Target: Tim44-like domain-containing protein from Pseudomonadota

Target sequence: MYAEIKLDIDERHGATQRTEVVTLNADVLEASEEGHRQIVSVRFHGMLREDSEQATPFDETWHLSRPADASRGWVVAGIQQNI

Starting nanobody, numbered sequentially along the chain: QVQLVESGGGLVQAGGSLRLSCAASGNISRFNIVGWYRQTPGSQRELVATIFGVGYPGAGNTNYVDSVKGRFTISGDNAKNTVYLQMSSLKPEDTAVYYCNLAQIDLRRQGVSDYWGQGTQVTVSS

Computed backbone of the complex, before any changes:
Amino acid sequence: MYAEIKLDIDERHGATQRTEVVTLNADVLEASEEGHRQIVSVRFHGMLREDSEQATPFDETWHLSRPADASRGWVVAGIQQNI
Amino acid sequence: QVQLVESGGGLVQAGGSLRLSCAASGNISRFNIVGWYRQTPGSQRELVATIFGVGYPGAGNTNYVDSVKGRFTISGDNAKNTVYLQMSSLKPEDTAVYYCNLAQIDLRRQGVSDYWGQGTQVTVSS
């Protein structure tokens, strides 16, 4: 079970700007509609490089949602680290 | 920036078929969610079908609302940056303006950007 997740993108100064994705793969884990919401969960995994360091693995699952009538855009409801 | 152009709408008899196309141009990300939505005057827009990762080889992760299951099929053509909605066994209640939506996933900024087409009219006569 995934805990409730806050969207926190607007306060992350430079956290991802020095990060380079070296390889990237995606696996869709869920694509469904529950109640009046659309849900998509995707595992993103691959290799990252920060500030010209040696590439390191990443593996994380993103949970995306929005109202089924698309009255608002998709939001990142949560990101889970798998490693 | 992304632009979407829907096509393939028109007038068709009940029981007939149409194929809608949603052609995307611009900076299309590798990971996206494409959806077809429909709306009649005076009602809220409703989901019809979605597909994750337009043209992504291993995807095939689709979702349909119950009212169209078994009649509509969403698919993609990566070479043309186009998503299709094949509609079969059409009913008068399928009459609506159909809209395409493309949501691009931005891994770097941990966000999603939405783009909409202008819509294509589908009219199913009795």

All structures and effects on binding described here came from computation, not experiment.

## Step 1: R30F

R30F, in CDR1, was predicted to impair binding. Arginine had hydrogen-bonded to the backbone of target L24, whereas phenylalanine lay against target I5. The new hydrophobic contact apparently offered too little in exchange, and the starting design remained the running best.

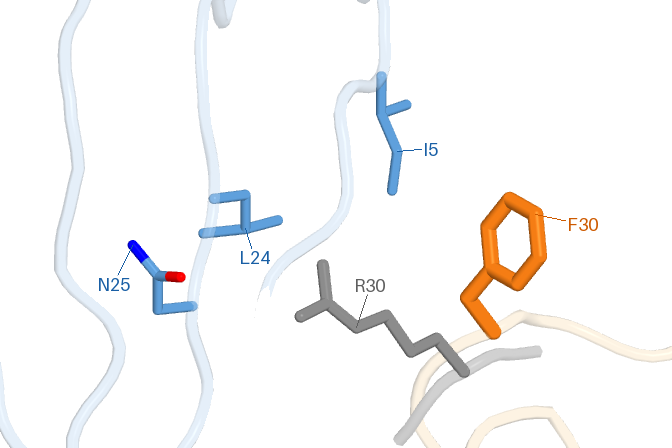
R30F beside target I5, L24 and N25, with the old side chain gray, the new one orange and target residues blue. Throughout, dashed lines are the polar contacts of just the one model drawn; the discussion ignores those that don't recur across predictions.

## Step 2: L107M/R108Y

The CDR3 pair L107M/R108Y impaired predicted binding and was dropped. Methionine kept leucine's contacts with target F44 and W62 but lost L24. Tyrosine reached target K6, where arginine had lacked a stable partner. Poorer hydrophobic packing at 107 may have outweighed that gain.

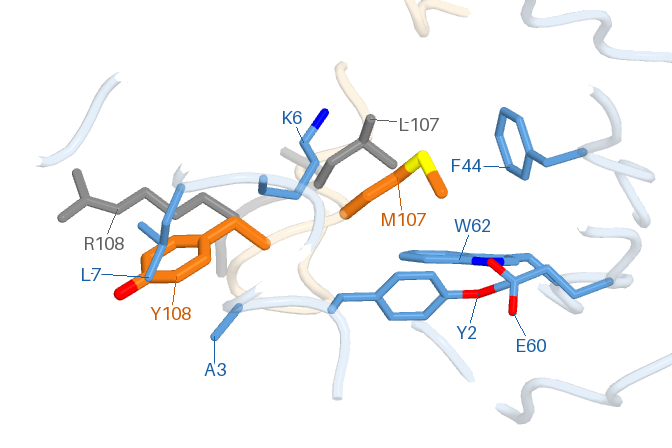
L107M/R108Y near target K6, F44 and W62, with the old binder overlaid on the new pose.

## Step 3: Q110R

Predicted binding was essentially unchanged by Q110R in CDR3. Arginine packed against target W62 and I79, as glutamine had, and added a salt bridge to target E60. The cost of desolvating the charges may have offset their attraction. Q110 stayed.

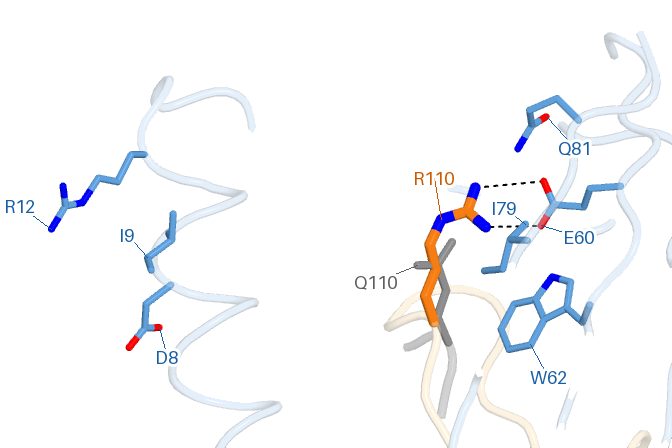
Q110R with target E60, W62 and I79.

## Step 4: Q110Y

Q110Y made no appreciable difference to predicted binding and was not kept. Tyrosine met the same target residues, W62 and I79. With amide, charged and aromatic side chains performing alike, this position seemed tolerant.

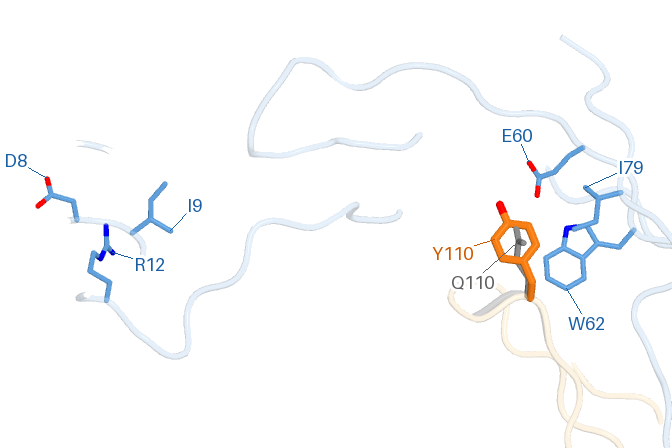
Q110Y beside target W62 and I79.

## Step 5: A103W

A103W, in CDR3, was predicted to impair binding severely and was rejected. Alanine had rested against target W74, but the variant could not be placed reliably, leaving its contacts unknown. An indole probably needed more room than this site offered.

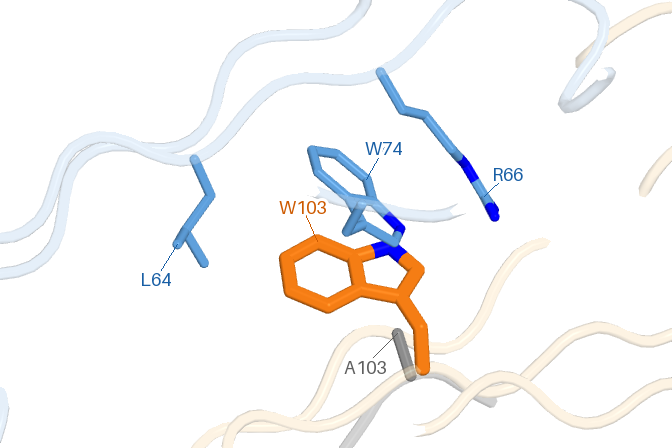
A103W overlaid on the earlier pose, near target L64, R66 and W74.

## Step 6: L107F/R108A

L107F/R108A was predicted to improve binding and became the running best. Phenylalanine retained leucine's contacts with target L24, F44 and W62 and also reached F58, while neither residue at 108 had a stable partner. A ring plausibly filled this aromatic patch better, although the substitutions were not tested separately.

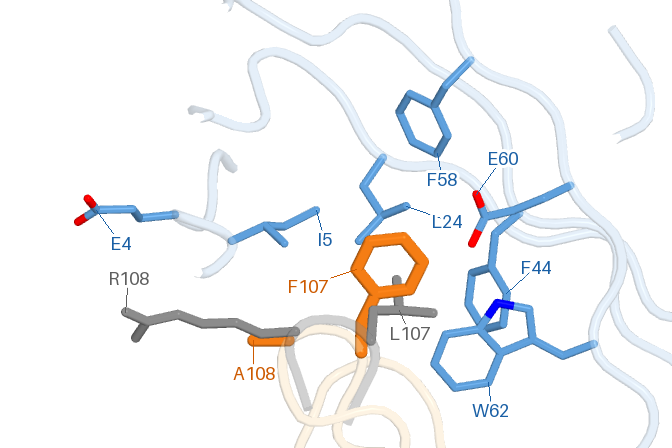
L107F/R108A with target L24, F44, F58 and W62.

## Step 7: R30T/N101Y

Combining substitutions in CDR1 and CDR3, R30T/N101Y impaired predicted binding. Threonine packed against target L24, which R30 only grazed in the running best. Tyrosine traded asparagine's hydrogen bond to target R66 for contact with W74. The binder shifted, and its framework Y37 lost a hydrogen bond to target Q38, suggesting a disturbed polar network. Neither substitution was kept.

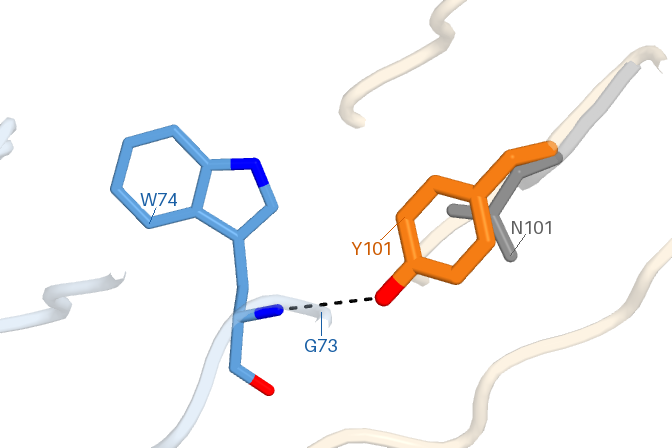
N101Y near target G73 and W74, with the old binder overlaid on the new pose.

## Step 8: R30Y/F31I

The CDR1 pair R30Y/F31I was predicted to impair binding and was discarded. Tyrosine met target I5 in place of arginine's glancing contacts. Binder F31 had spanned target L24, A26 and F44, but isoleucine reached only F44, so the smaller side chain probably covered this hydrophobic surface less well.

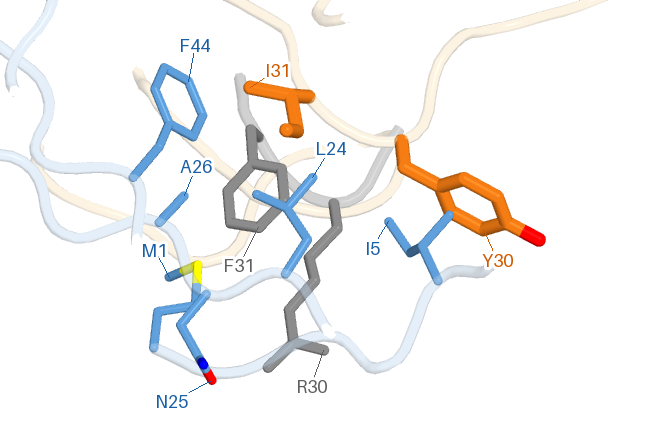
R30Y/F31I with target I5, L24, A26 and F44.

## Step 9: R30K/R109L

With R30K/R109L, predicted binding was impaired, so the running best stood. Lysine replaced arginine's faint contacts with a hydrogen bond to the backbone of target V21. In CDR3, leucine brushed target H13, where R109 had no steady partner. Binder F31, I33 and F52 lost some packing while other contacts formed, leaving no clear cause.

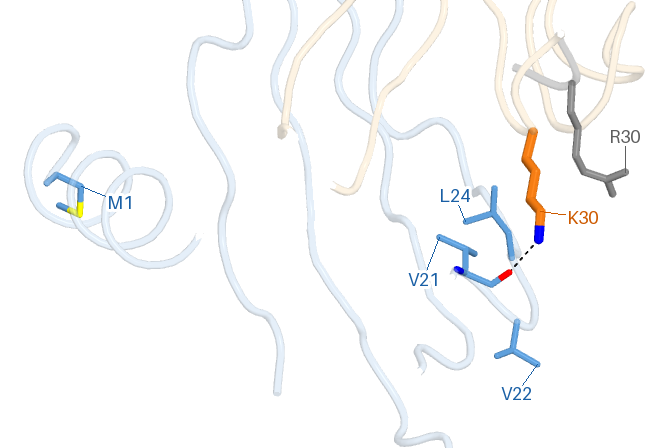
R30K near target M1, V21 and L24.

## Step 10: A108H/D114L

A large predicted impairment followed A108H/D114L in CDR3, and the pair was dropped. No dependable pose emerged. A108 had made no stable contact, whereas D114 had formed a salt bridge with target R66. Leucine cannot pair with that charge, making it the likelier cause, though it was not isolated.

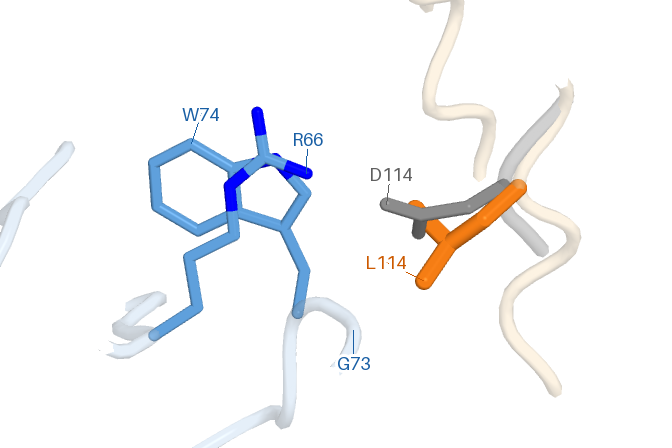
D114L overlaid on the earlier pose, beside target R66, G73 and W74.

## Step 11: A103V/F107R

A103V/F107R was predicted to impair binding and was not carried forward. Valine only skimmed target L64 and W74, where alanine had packed against W74. Arginine kept target W62 and gained a salt bridge to E60, but gave up L24, F44 and F58, and the pose moved. A charge pair seemed poor compensation for aromatic packing, though valine's bulk may also have contributed.

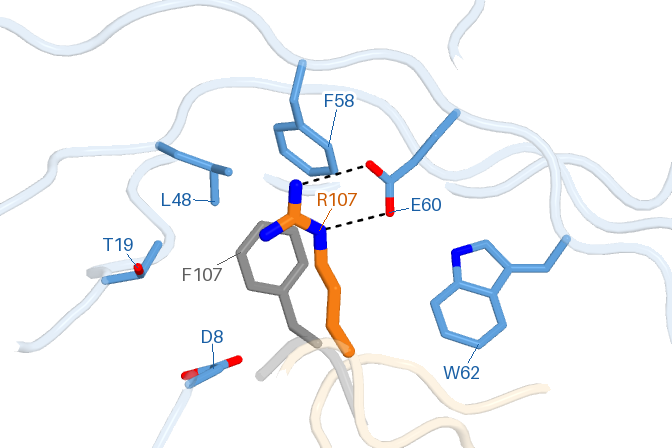
F107R near target F58, E60 and W62, with the old binder overlaid on the new pose.

## Step 12: N101G/I105T

In CDR3, N101G/I105T sharply impaired predicted binding and was rejected. The variant's placement was uncertain. N101 had hydrogen-bonded to target R66, and I105 had nestled among target F44, W62 and L64. Glycine removed the amide and threonine offered a smaller, more polar surface, so either could have been responsible.

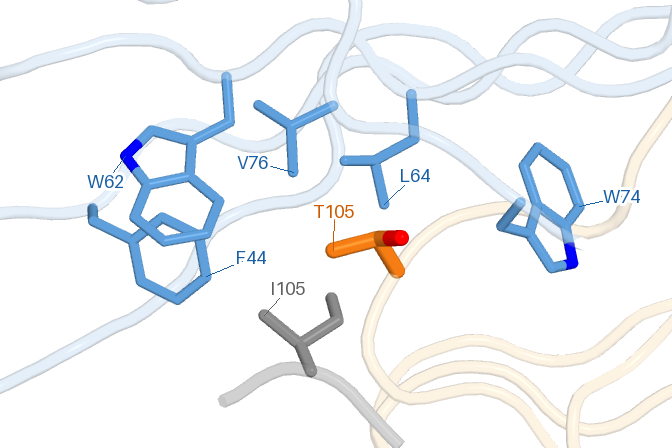
I105T overlaid on the earlier pose, among target F44, W62 and L64.

## Step 13: T50F

T50F, in CDR2, improved predicted binding and joined the running best. Threonine had scarcely reached target Q38, whereas phenylalanine lay against A31, S32, Q38 and V40, probably filling unused space along these strands. Binder framework L47 also gained packing and a backbone-to-backbone hydrogen bond with target A68.

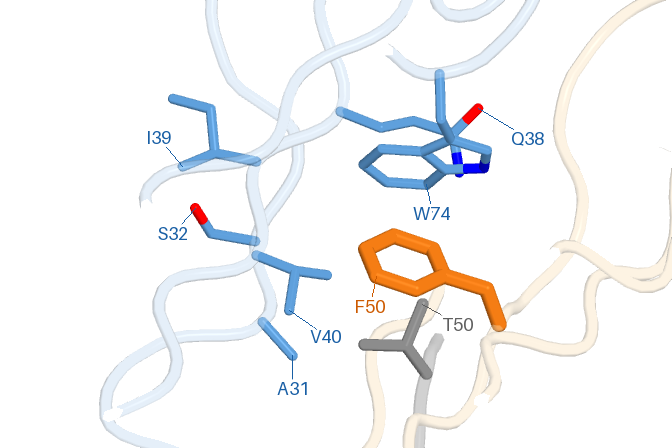
T50F with target A31, S32, Q38 and V40.

## Step 14: A103I

A103I was predicted to impair binding greatly, so alanine stayed. Isoleucine kept target W74 and added L64, but the binder moved, and its I33 came away from target V40 and W74. Together with the tryptophan and valine variants, this suggested that extra bulk at 103 prevented the surrounding interface from seating.

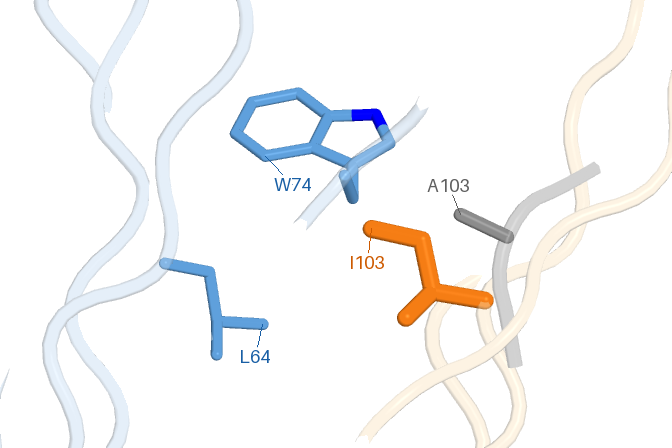
A103I beside target L64 and W74.

## Step 15: F52S/R109L

Predicted binding was strongly impaired by F52S/R109L, which was discarded. In CDR2, F52 had covered target V28, V40 and V42; small, polar serine made only glancing contacts. Position 109 had no stable partner before or after, pointing to the uncovered valines as the likely cost.

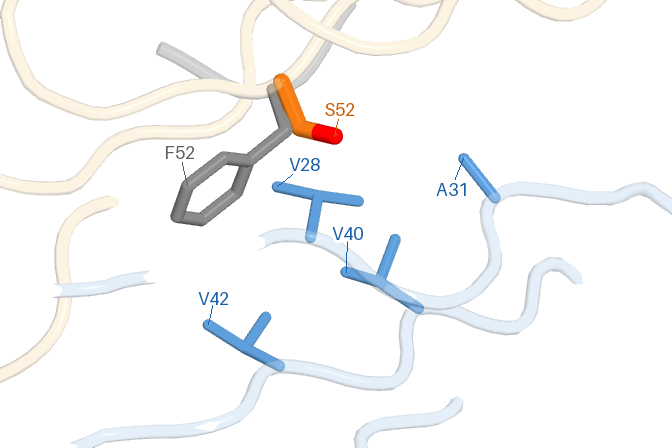
F52S with target V28, A31, V40 and V42.

## Step 16: F50W/V112D

F50W/V112D brought a severe predicted impairment and was set aside. Tryptophan reached target I39 and W74 but left Q38, while aspartate in CDR3 lost valine's contact with target W74. The pose shifted, separating binder L47 from target A68. An oversized ring, a charge at a hydrophobic contact, or both could explain this.

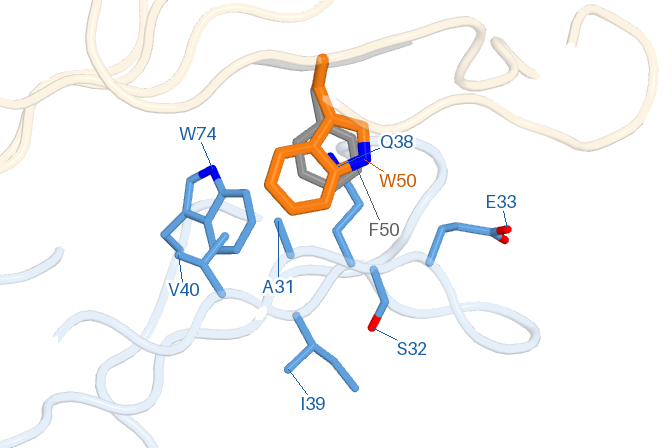
F50W near target Q38, I39, V40 and W74.

## Step 17: R30W/A108Q

R30W/A108Q was predicted to impair binding heavily, leaving the running best in place. There, R30 hydrogen-bonded to the backbone of target L24; tryptophan found no steady partner. Glutamine bonded to the backbone of target T19, where alanine had grazed I9 and R12. These exchanges did not readily explain so large an effect.

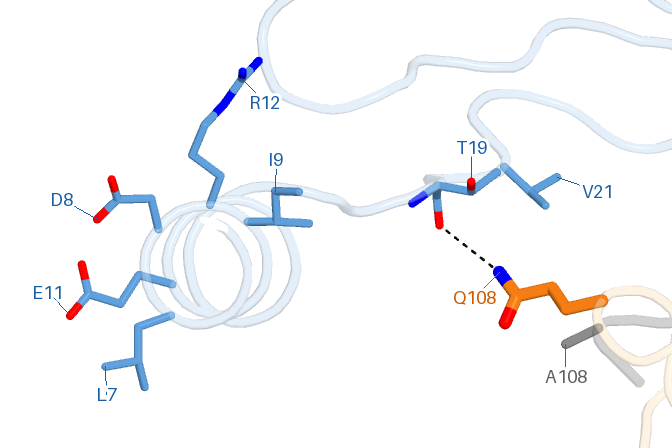
A108Q near target I9, R12 and T19.

## Step 18: R30L/V54I

R30L/V54I was predicted to improve binding and was kept. Leucine gave up the hydrogen bond to target L24 and merely brushed A3, while CDR2 position 54 had no stable contact with either side chain. Binder Y56 gained packing and a hydrogen bond to the backbone of target V28, although binder I105 lost target F44. The benefit may have been indirect and could not be assigned to either substitution.

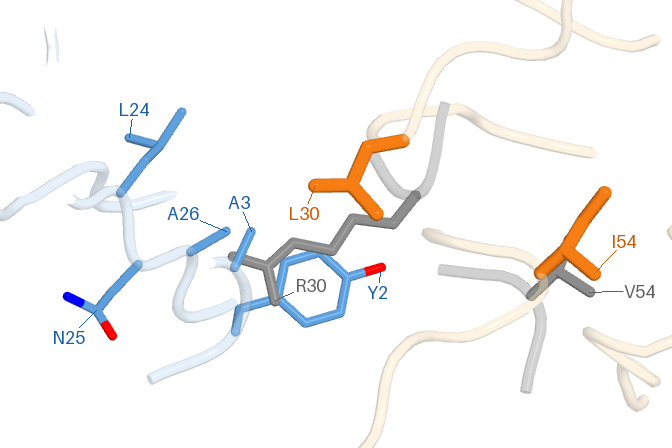
R30L/V54I with target A3, L24 and A26.

## What the predictions favored

The overall best design carried R30L/T50F/V54I/L107F/R108A and was predicted to bind far better than the start, with a confidently modelled interface.

Final sequence: QVQLVESGGGLVQAGGSLRLSCAASGNISLFNIVGWYRQTPGSQRELVAFIFGIGYPGAGNTNYVDSVKGRFTISGDNAKNTVYLQMSSLKPEDTAVYYCNLAQIDFARQGVSDYWGQGTQVTVSS

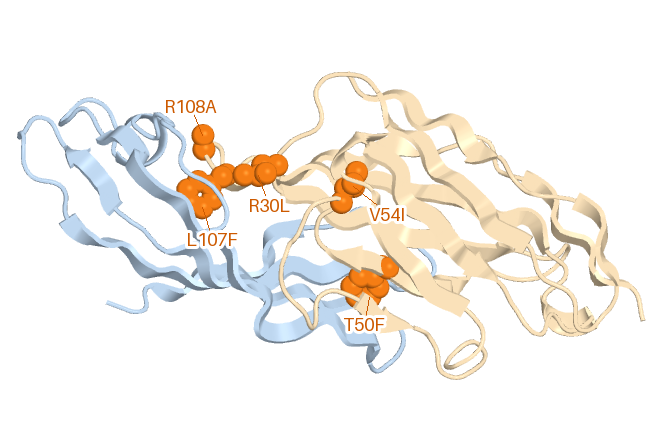
The final complex, with the target pale blue, the binder pale orange and side chains that differ from the start as orange spheres.

The predictions favored aromatic coverage of the target's largely hydrophobic strands: binder F31 over target L24, A26 and F44; F50 against target Q38 and V40; F52 on the target's valines; and F107 among target F44, F58 and W62. Aliphatic binder residues I33, I105 and V112 extended that packing, with a small alanine preferred at 103 beside target W74. Target R66 was best served by polar partners, namely hydrogen bonds from binder Y37 and N101 and a salt bridge from D114.

Position 110 tolerated different side chains without gain, and position 30 followed no simple rule, although every variant with an aromatic there fared worse. The predictions disfavored enlarging 103 and, on the less certain evidence of paired substitutions, shrinking the aromatic anchors, putting polar or charged groups at hydrophobic contacts, or removing the partners of target R66. Added contacts were most promising where they filled available space and left the pose intact.